The target was a bacterial addiction module toxin of the HicA family.

Target sequence: MGDRIRRMNARQVEAILARYGFDLISQKGSHRKWRNSQQNLQVIVPYHKGRDLPIGTLRNIFVSADIPESEWKG

Starting minibinder sequence: SRRQRILDSFRQFAPGVPPGDARQLNDMAWTLALMLQAVQHFQRALRVARAAGDRRAARRAAAELRKHERIFRRLWGIIRAPMAEVRRRGAQ

Here is the predicted structure of the unmutated complex.
């Protein structure tokens, strides 16, 4: 039962990134760069108020951050 | 290079793509570019370590390269279908 990607806004995405060791390191307009230095991974989160992120964008972020699917599917 | 082809493909779609589609593809291109930079970084690190005969550094760089290449291939698999659709719309 965990195959559907959950709907999330950028704030919810960033909360998951923080739990997995990512820190916000810079922002350029609506694009916020997060880095996990222990894993040598970086991701960009497009921060748009009041809307869920498109499903493809969500998947890209969490795949790039190597986040377990249990956090964003189900 | 694969990176250059990917980036060029994204640039080709920006002017003729509806704002919602273009924004999503632009966000995905940023993510791909960052991952490609990491792949290239560890490719260089591996080459340097091998030239120096530094077996420990070579093993570390190779492991990082395999991880980042796996992630990059998965990201590219996610993106390629939307890119093909955007090209069809742009040609119309």
């Amino acid at each position: 039962m965990g195959d559907r990607i959950r709907r999330m806004n950028a704030r919810q995405v960033e909360a998951i990134l923080a739990r997995y060791g990512f820190d916000l390191i810079s922002q350029k307009g609506s694009h916020r760069k997060w880095r996990n230095s222990q894993q040598n991974l970086q991701v960009i989160v497009p921060y748009h108020k009041g809307r869920d992120l498109p499903i493809g964008t969500l998947r890209n972020i969490f795949v790039s951050a190597d986040i377990p699917e249990s956090e964003w599917k189900g | 290079s694969r990176r250059q082809r990917i980036l060029d493909s994204f640039r080709q779609f920006a002017p003729g793509v509806p704002p919602g589609d273009a924004r999503q593809l632009n966000d995905m291109a940023w993510t791909l570019a960052l991952m490609l930079q990491a792949v290239q970084h560890f490719q260089r690190a591996l080459r340097v370590a091998r030239a120096a005969g530094d077996r420990r550094a070579a093993r570390r760089a190779a492991a990082e390269l395999r991880k980042h290449e796996r992630i990059f291939r998965r990201l590219w698999g996610i993106i390629r279908a939307p890119m093909a659709e955007v090209r069809r719309r742009g040609a119309q």

All structures and outcomes described here were computed from models of the binding interface, and none was measured.

Q24R+F42S, in the binder's second helix, was predicted to bind far worse than the starting design. Binder Q24 had rested against target P54, and binder F42 against target N40. The variant could not be placed reliably on the target, so its contacts were unknown, and either mutation could have been responsible. The starting design remained the template, the best design so far and the one on which further mutations were made.

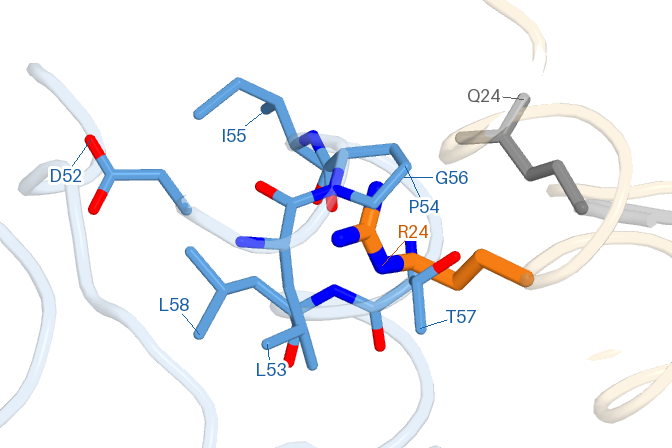
Q24R is overlaid on the template's pose near target P54, I55 and G56, with the old side chain gray, the new one orange and target residues blue. In every panel, a dashed line is a polar contact in that particular model; a bond that most other predictions lack is treated as absent in the text.

L75D, in the third helix, also gave a much poorer predicted binder and was dropped. The leucine had lain against target N60 and V63, whereas the aspartate variant had no dependable bound arrangement. Burying a charge is costly, which probably made aspartate a poor neighbor for the nonpolar valine.

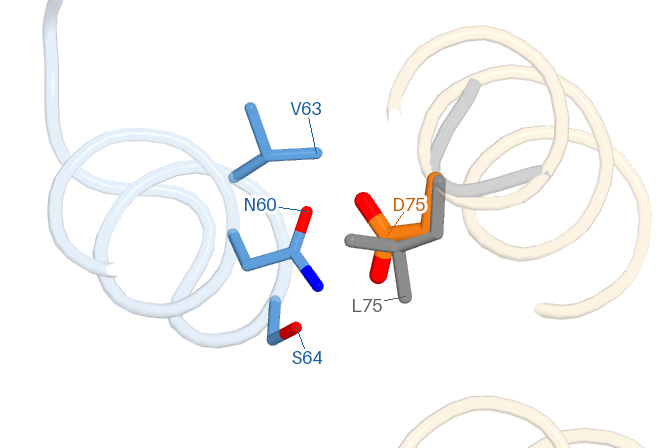
L75D is overlaid on the template's pose beside target N60, V63 and S64.

T31N, in the second helix, was predicted to bind far better. The threonine had only grazed target I44, N60 and S64. Asparagine fitted against target V43, I44 and S64 and formed hydrogen bonds to N60 and the backbone of I44. Its amide reaches farther than threonine's hydroxyl and can both donate and accept hydrogen bonds, which apparently let it link a target strand to a target helix. This variant became the template.

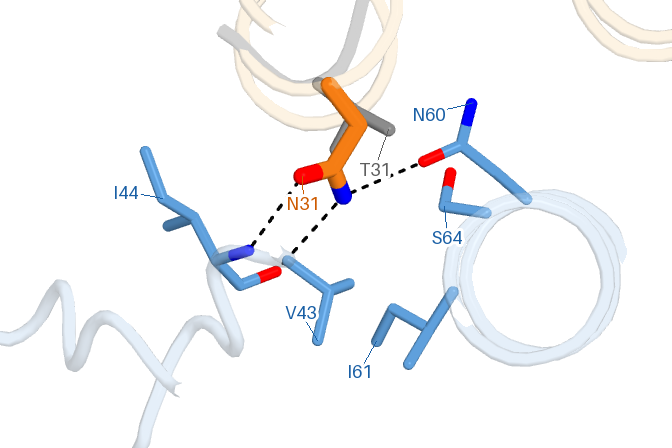
T31N is shown with target V43, I44, N60, I61 and S64.

I71L, in the third helix, left predicted binding about the same. Isoleucine had contacted target V63, S64 and D66, while leucine retained only D66. Binder M35 meanwhile settled against target S64, perhaps making up the difference. The template kept I71.

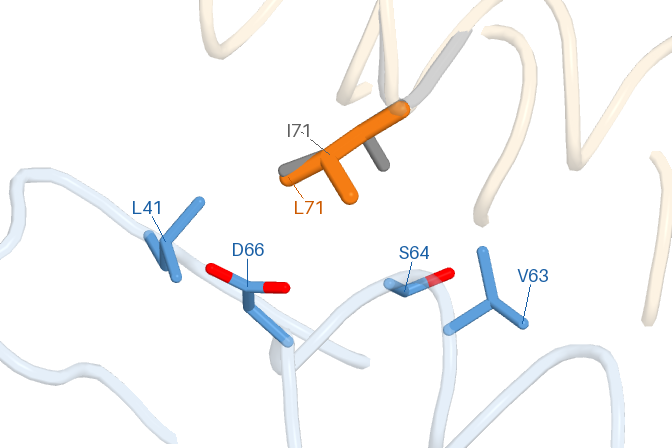
I71L is shown with target L41, V63, S64 and D66.

M35V+L75H was predicted to destabilize the complex severely. In the second helix, binder M35 had only brushed target L41 and S64, and valine still brushed S64. At binder position 75, leucine's packing against target N60, V63 and S64 gave way to hydrogen bonds from histidine to N60 and S64. These bonds may have been a poor exchange for a snug nonpolar fit, although M35V could also have contributed. Neither mutation was kept.

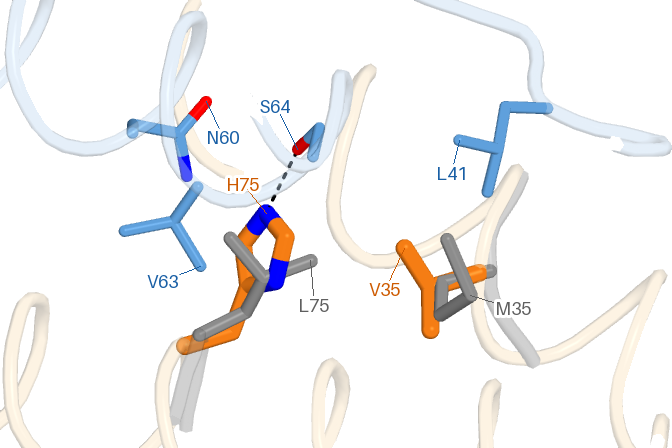
M35V+L75H is shown with target L41, N60, V63 and S64.

R74W made the design much less likely to bind, by the model, and was set aside. This third-helix arginine had leaned on target V63 and formed a salt bridge with target E69. With tryptophan, no trustworthy placement emerged. The ring cannot replace the charge pairing, and its rigid bulk may also have been hard to accommodate.

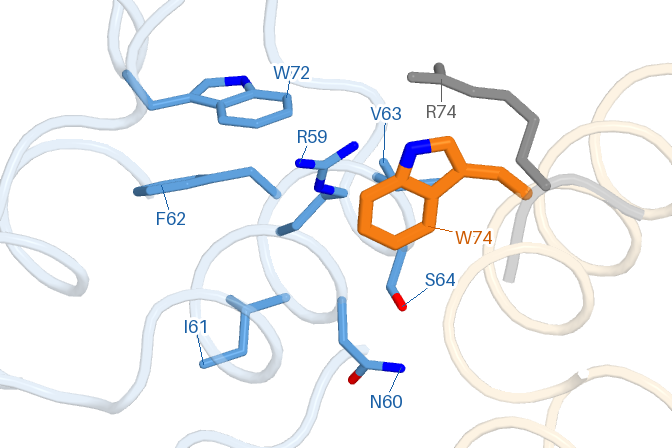
R74W is overlaid on the template's pose near target R59, F62, V63 and W72.

F42Y was predicted to be tolerated, with no clear gain. Phenylalanine had packed against target N40, but tyrosine, with its added hydroxyl, made only glancing contact. Binder E64 gained packing against that same asparagine, possibly compensating. The template was unchanged.

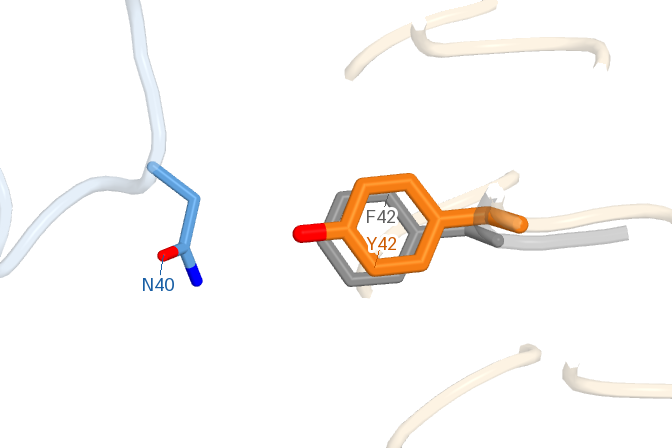
F42Y is shown beside target N40.

M28Y+E64S was a far poorer predicted binder. In the second helix, tyrosine preserved methionine's packing against target G56 and N60, but the hydrogen bond from the binder backbone to N60 disappeared. In the third helix, binder E64 had hydrogen-bonded to target N40, which the shorter serine scarcely reached. Either lost bond might have mattered, and the pair was discarded.

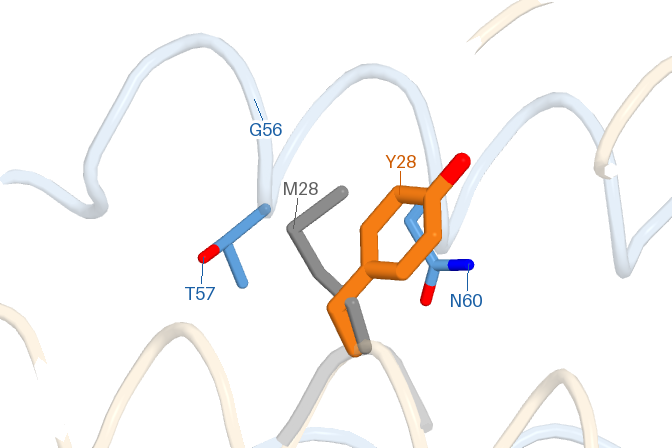
M28Y is shown with target G56, T57 and N60.

W30M+P82V was predicted to bind better. Binder W30, in the second helix, had rested on target I44, and methionine reached both I44 and target H31, perhaps because a flexible chain followed the strand surface more closely. In the third helix, binder P82 had made no lasting contact, while valine lightly touched target G56. Binder Q24 also gained a hydrogen bond to the backbone of G56. The two mutations' contributions could not be separated, and both joined T31N in the template.

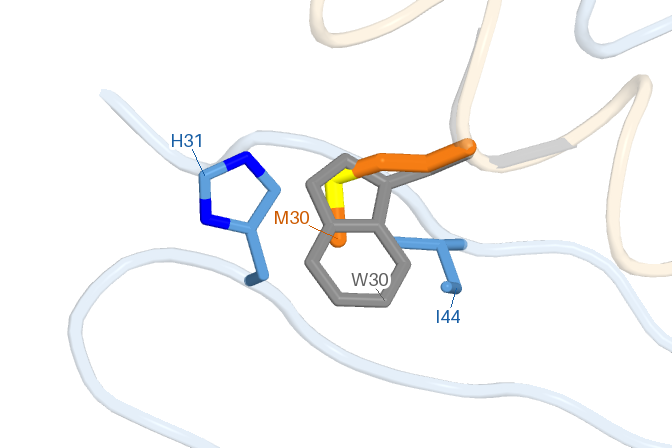
W30M is shown with target H31 and I44.

A29M+V48E made little difference to predicted binding and was not carried forward. Neither second-helix position engaged the target consistently before or after, which probably left room for a larger side chain and a new charge. Binder L34 picked up a contact with target Q42, without evident benefit.

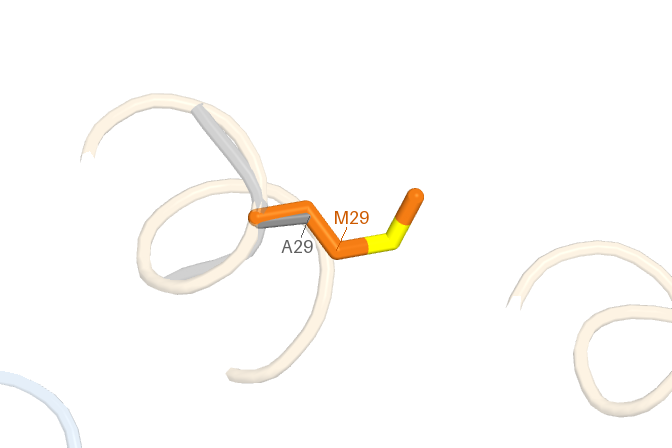
A29M is shown, with no target residue close enough to draw.

F42V+L75K was predicted to be highly damaging. Valine hardly reached target N40, where the phenylalanine ring had rested. Lysine packed against and hydrogen-bonded to target S64 but gave up leucine's contacts with target N60 and V63. Binder M28 and N31 both lost their hydrogen bonds to N60, although binder L34 gained packing on target Q42 and V43. A charge at position 75 may have disturbed the arrangement around N60, but the smaller residue at 42 could have shared the blame. The template stayed as it was.

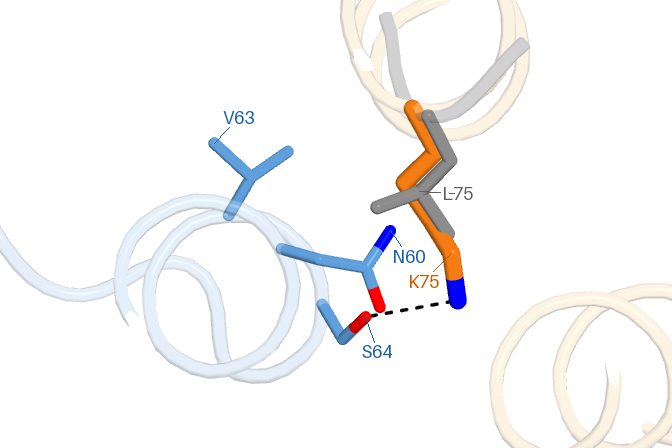
L75K is shown with target N60, V63 and S64.

R23V was predicted to be neutral and was not adopted. Neither side chain at this second-helix position held a steady contact with the target. Elsewhere, binder L34 gained packing against target Q42 while binder N31 lost it against target V43.

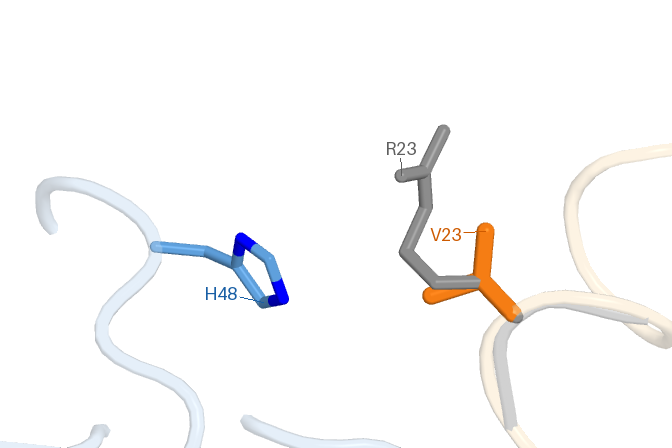
R23V is shown near target H48.

With K67H+L75H, the model made binding much less likely. Binder K67, in the third helix, had hydrogen-bonded to the backbone of target Q39, whereas histidine merely skimmed Q39 and target D66. Binder H75 bonded to target N60 and S64 and packed against N60, but no longer against V63. Binder M28 and N31 lost their bonds to N60, suggesting that histidine competed for it, and binder E64 lost its bond to target N40. Extra packing by binder L34 and M35 along the target strand did not offset these changes, and both mutations were dropped.

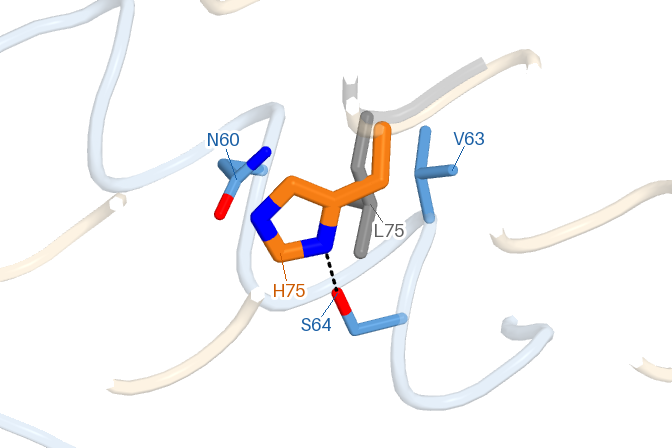
L75H is shown with target N60, V63 and S64.

A29G+W76V was predicted to bind about as well as the template, which was retained. These positions, in the second and third helices respectively, had no persistent target contact with either the old or the smaller new residues. Binder L34 added contacts with target Q42 and V43, to no clear effect.

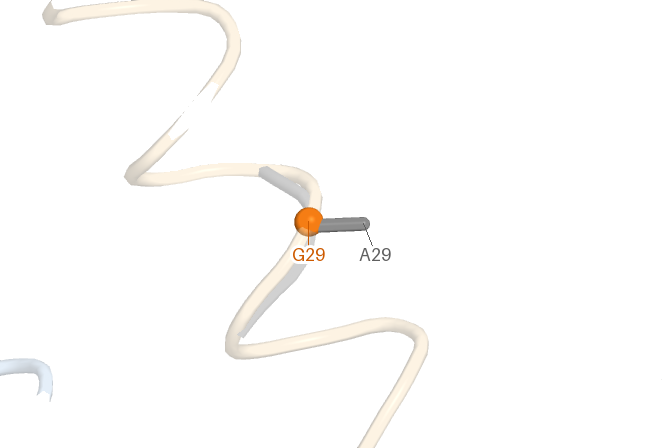
A29G is shown, with no target residue near enough to include.

D27F+H68I was predicted to bind worse and was not kept. In the second helix, binder D27 had hydrogen-bonded to target H31 and rested on target P46. Phenylalanine lost that bond but spread across target I44, V45, P46, T57 and I61. In the third helix, binder H68 had bonded to the backbone of target N40 and packed against N40 and L41, while isoleucine only grazed N40. Binder Q24 also lost its hold on target P54 and G56, though binder L34 and M35 gained packing. The broader nonpolar contact seemingly could not repay what was lost.

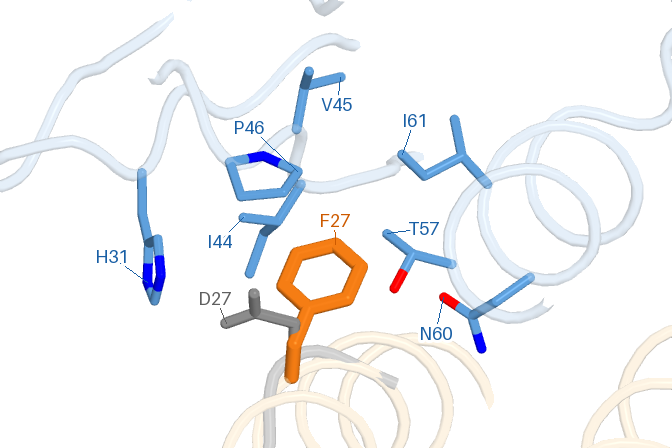
D27F is shown with target H31, I44, V45, P46, T57 and I61.

P15R, in the first helix, left the predicted stability of the complex essentially unchanged. Neither proline nor arginine made sustained contact with the target. Binder L34 gained a contact with target Q42, binder N31 lost one with target V43, and the template stood.

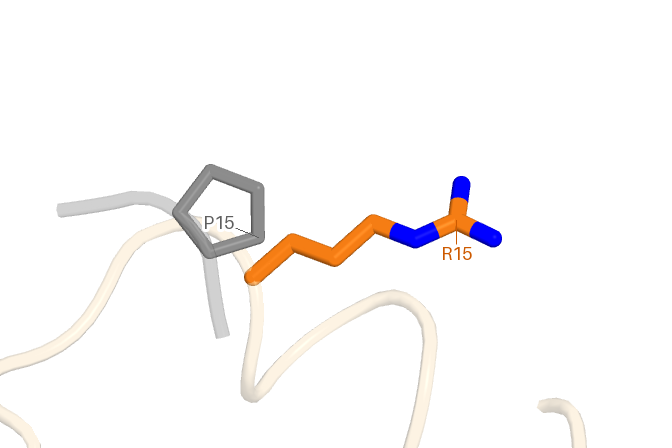
P15R is shown, with no target residue close enough to draw.

P15R+W76V was predicted to be advantageous and became the template. Neither position contacted the target steadily, before or after. Binder L34 gained packing against target Q42 and V43, and binder R70 lost a salt bridge with target D66. The contacts did not explain the improvement, since the same L34 gains had appeared in neutral and damaging variants. Nor had P15R helped alone, or W76V when paired with A29G.

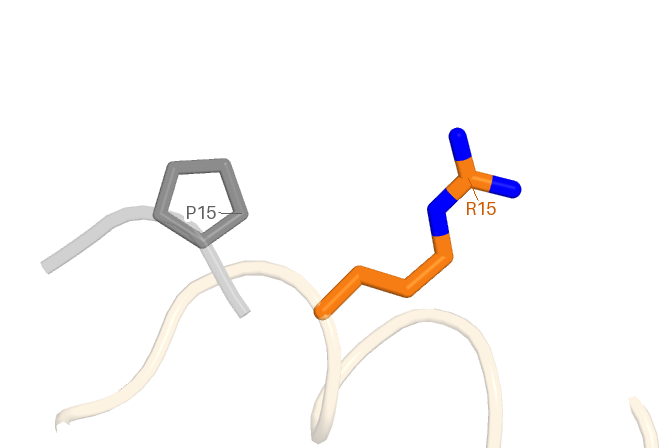
P15R is shown with the earlier binder overlaid on the variant's pose and no target residue near enough to draw.

The best design overall carried P15R+W30M+T31N+W76V+P82V. It was predicted to bind far better than the starting design, with a confidently modelled interface.

Final sequence: SRRQRILDSFRQFARGVPPGDARQLNDMAMNLALMLQAVQHFQRALRVARAAGDRRAARRAAAELRKHERIFRRLVGIIRAVMAEVRRRGAQ

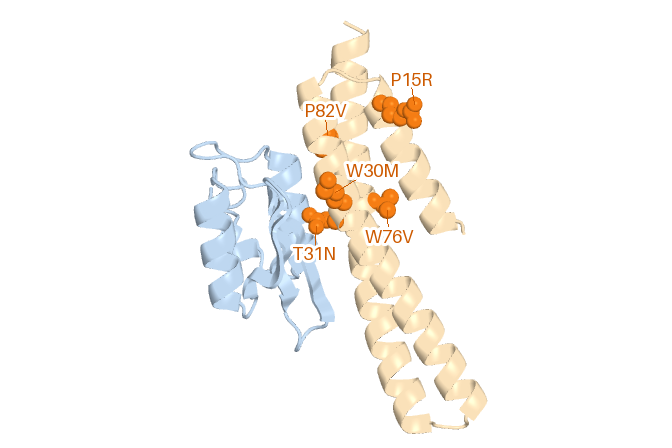
The whole final complex is shown with the target pale blue, the binder pale orange and the side chains that differ from the start as orange spheres.

Taken together, the predictions favored a binder whose second and third helices covered both the target strand from N40 to P46 and the target helix around N60 and V63. The clearest preference was for asparagine over threonine at binder position 31, where it bonded to both surfaces. Around it lay nonpolar side chains: binder M28 on the target helix, and M30 and L34 on the strand. Binder Q24, D27, E64, K67 and H68 supplied hydrogen bonds, though each was mutated only in a pair, leaving its individual worth uncertain. Along the third helix, the favored design set aliphatic I71, L75 and I78 against target V63, with a positive R74 opposite target E69. Leucine was tolerated at binder position 71 and tyrosine at 42, as were varied residues away from the interface.

The predictions disfavored tryptophan at binder position 74 and every variant with a charged or polar residue at 75, although only aspartate was tested there alone. They also argued against adding hydrogen bonds or nonpolar bulk at the expense of existing contacts, especially those around target N40, N60 and V63.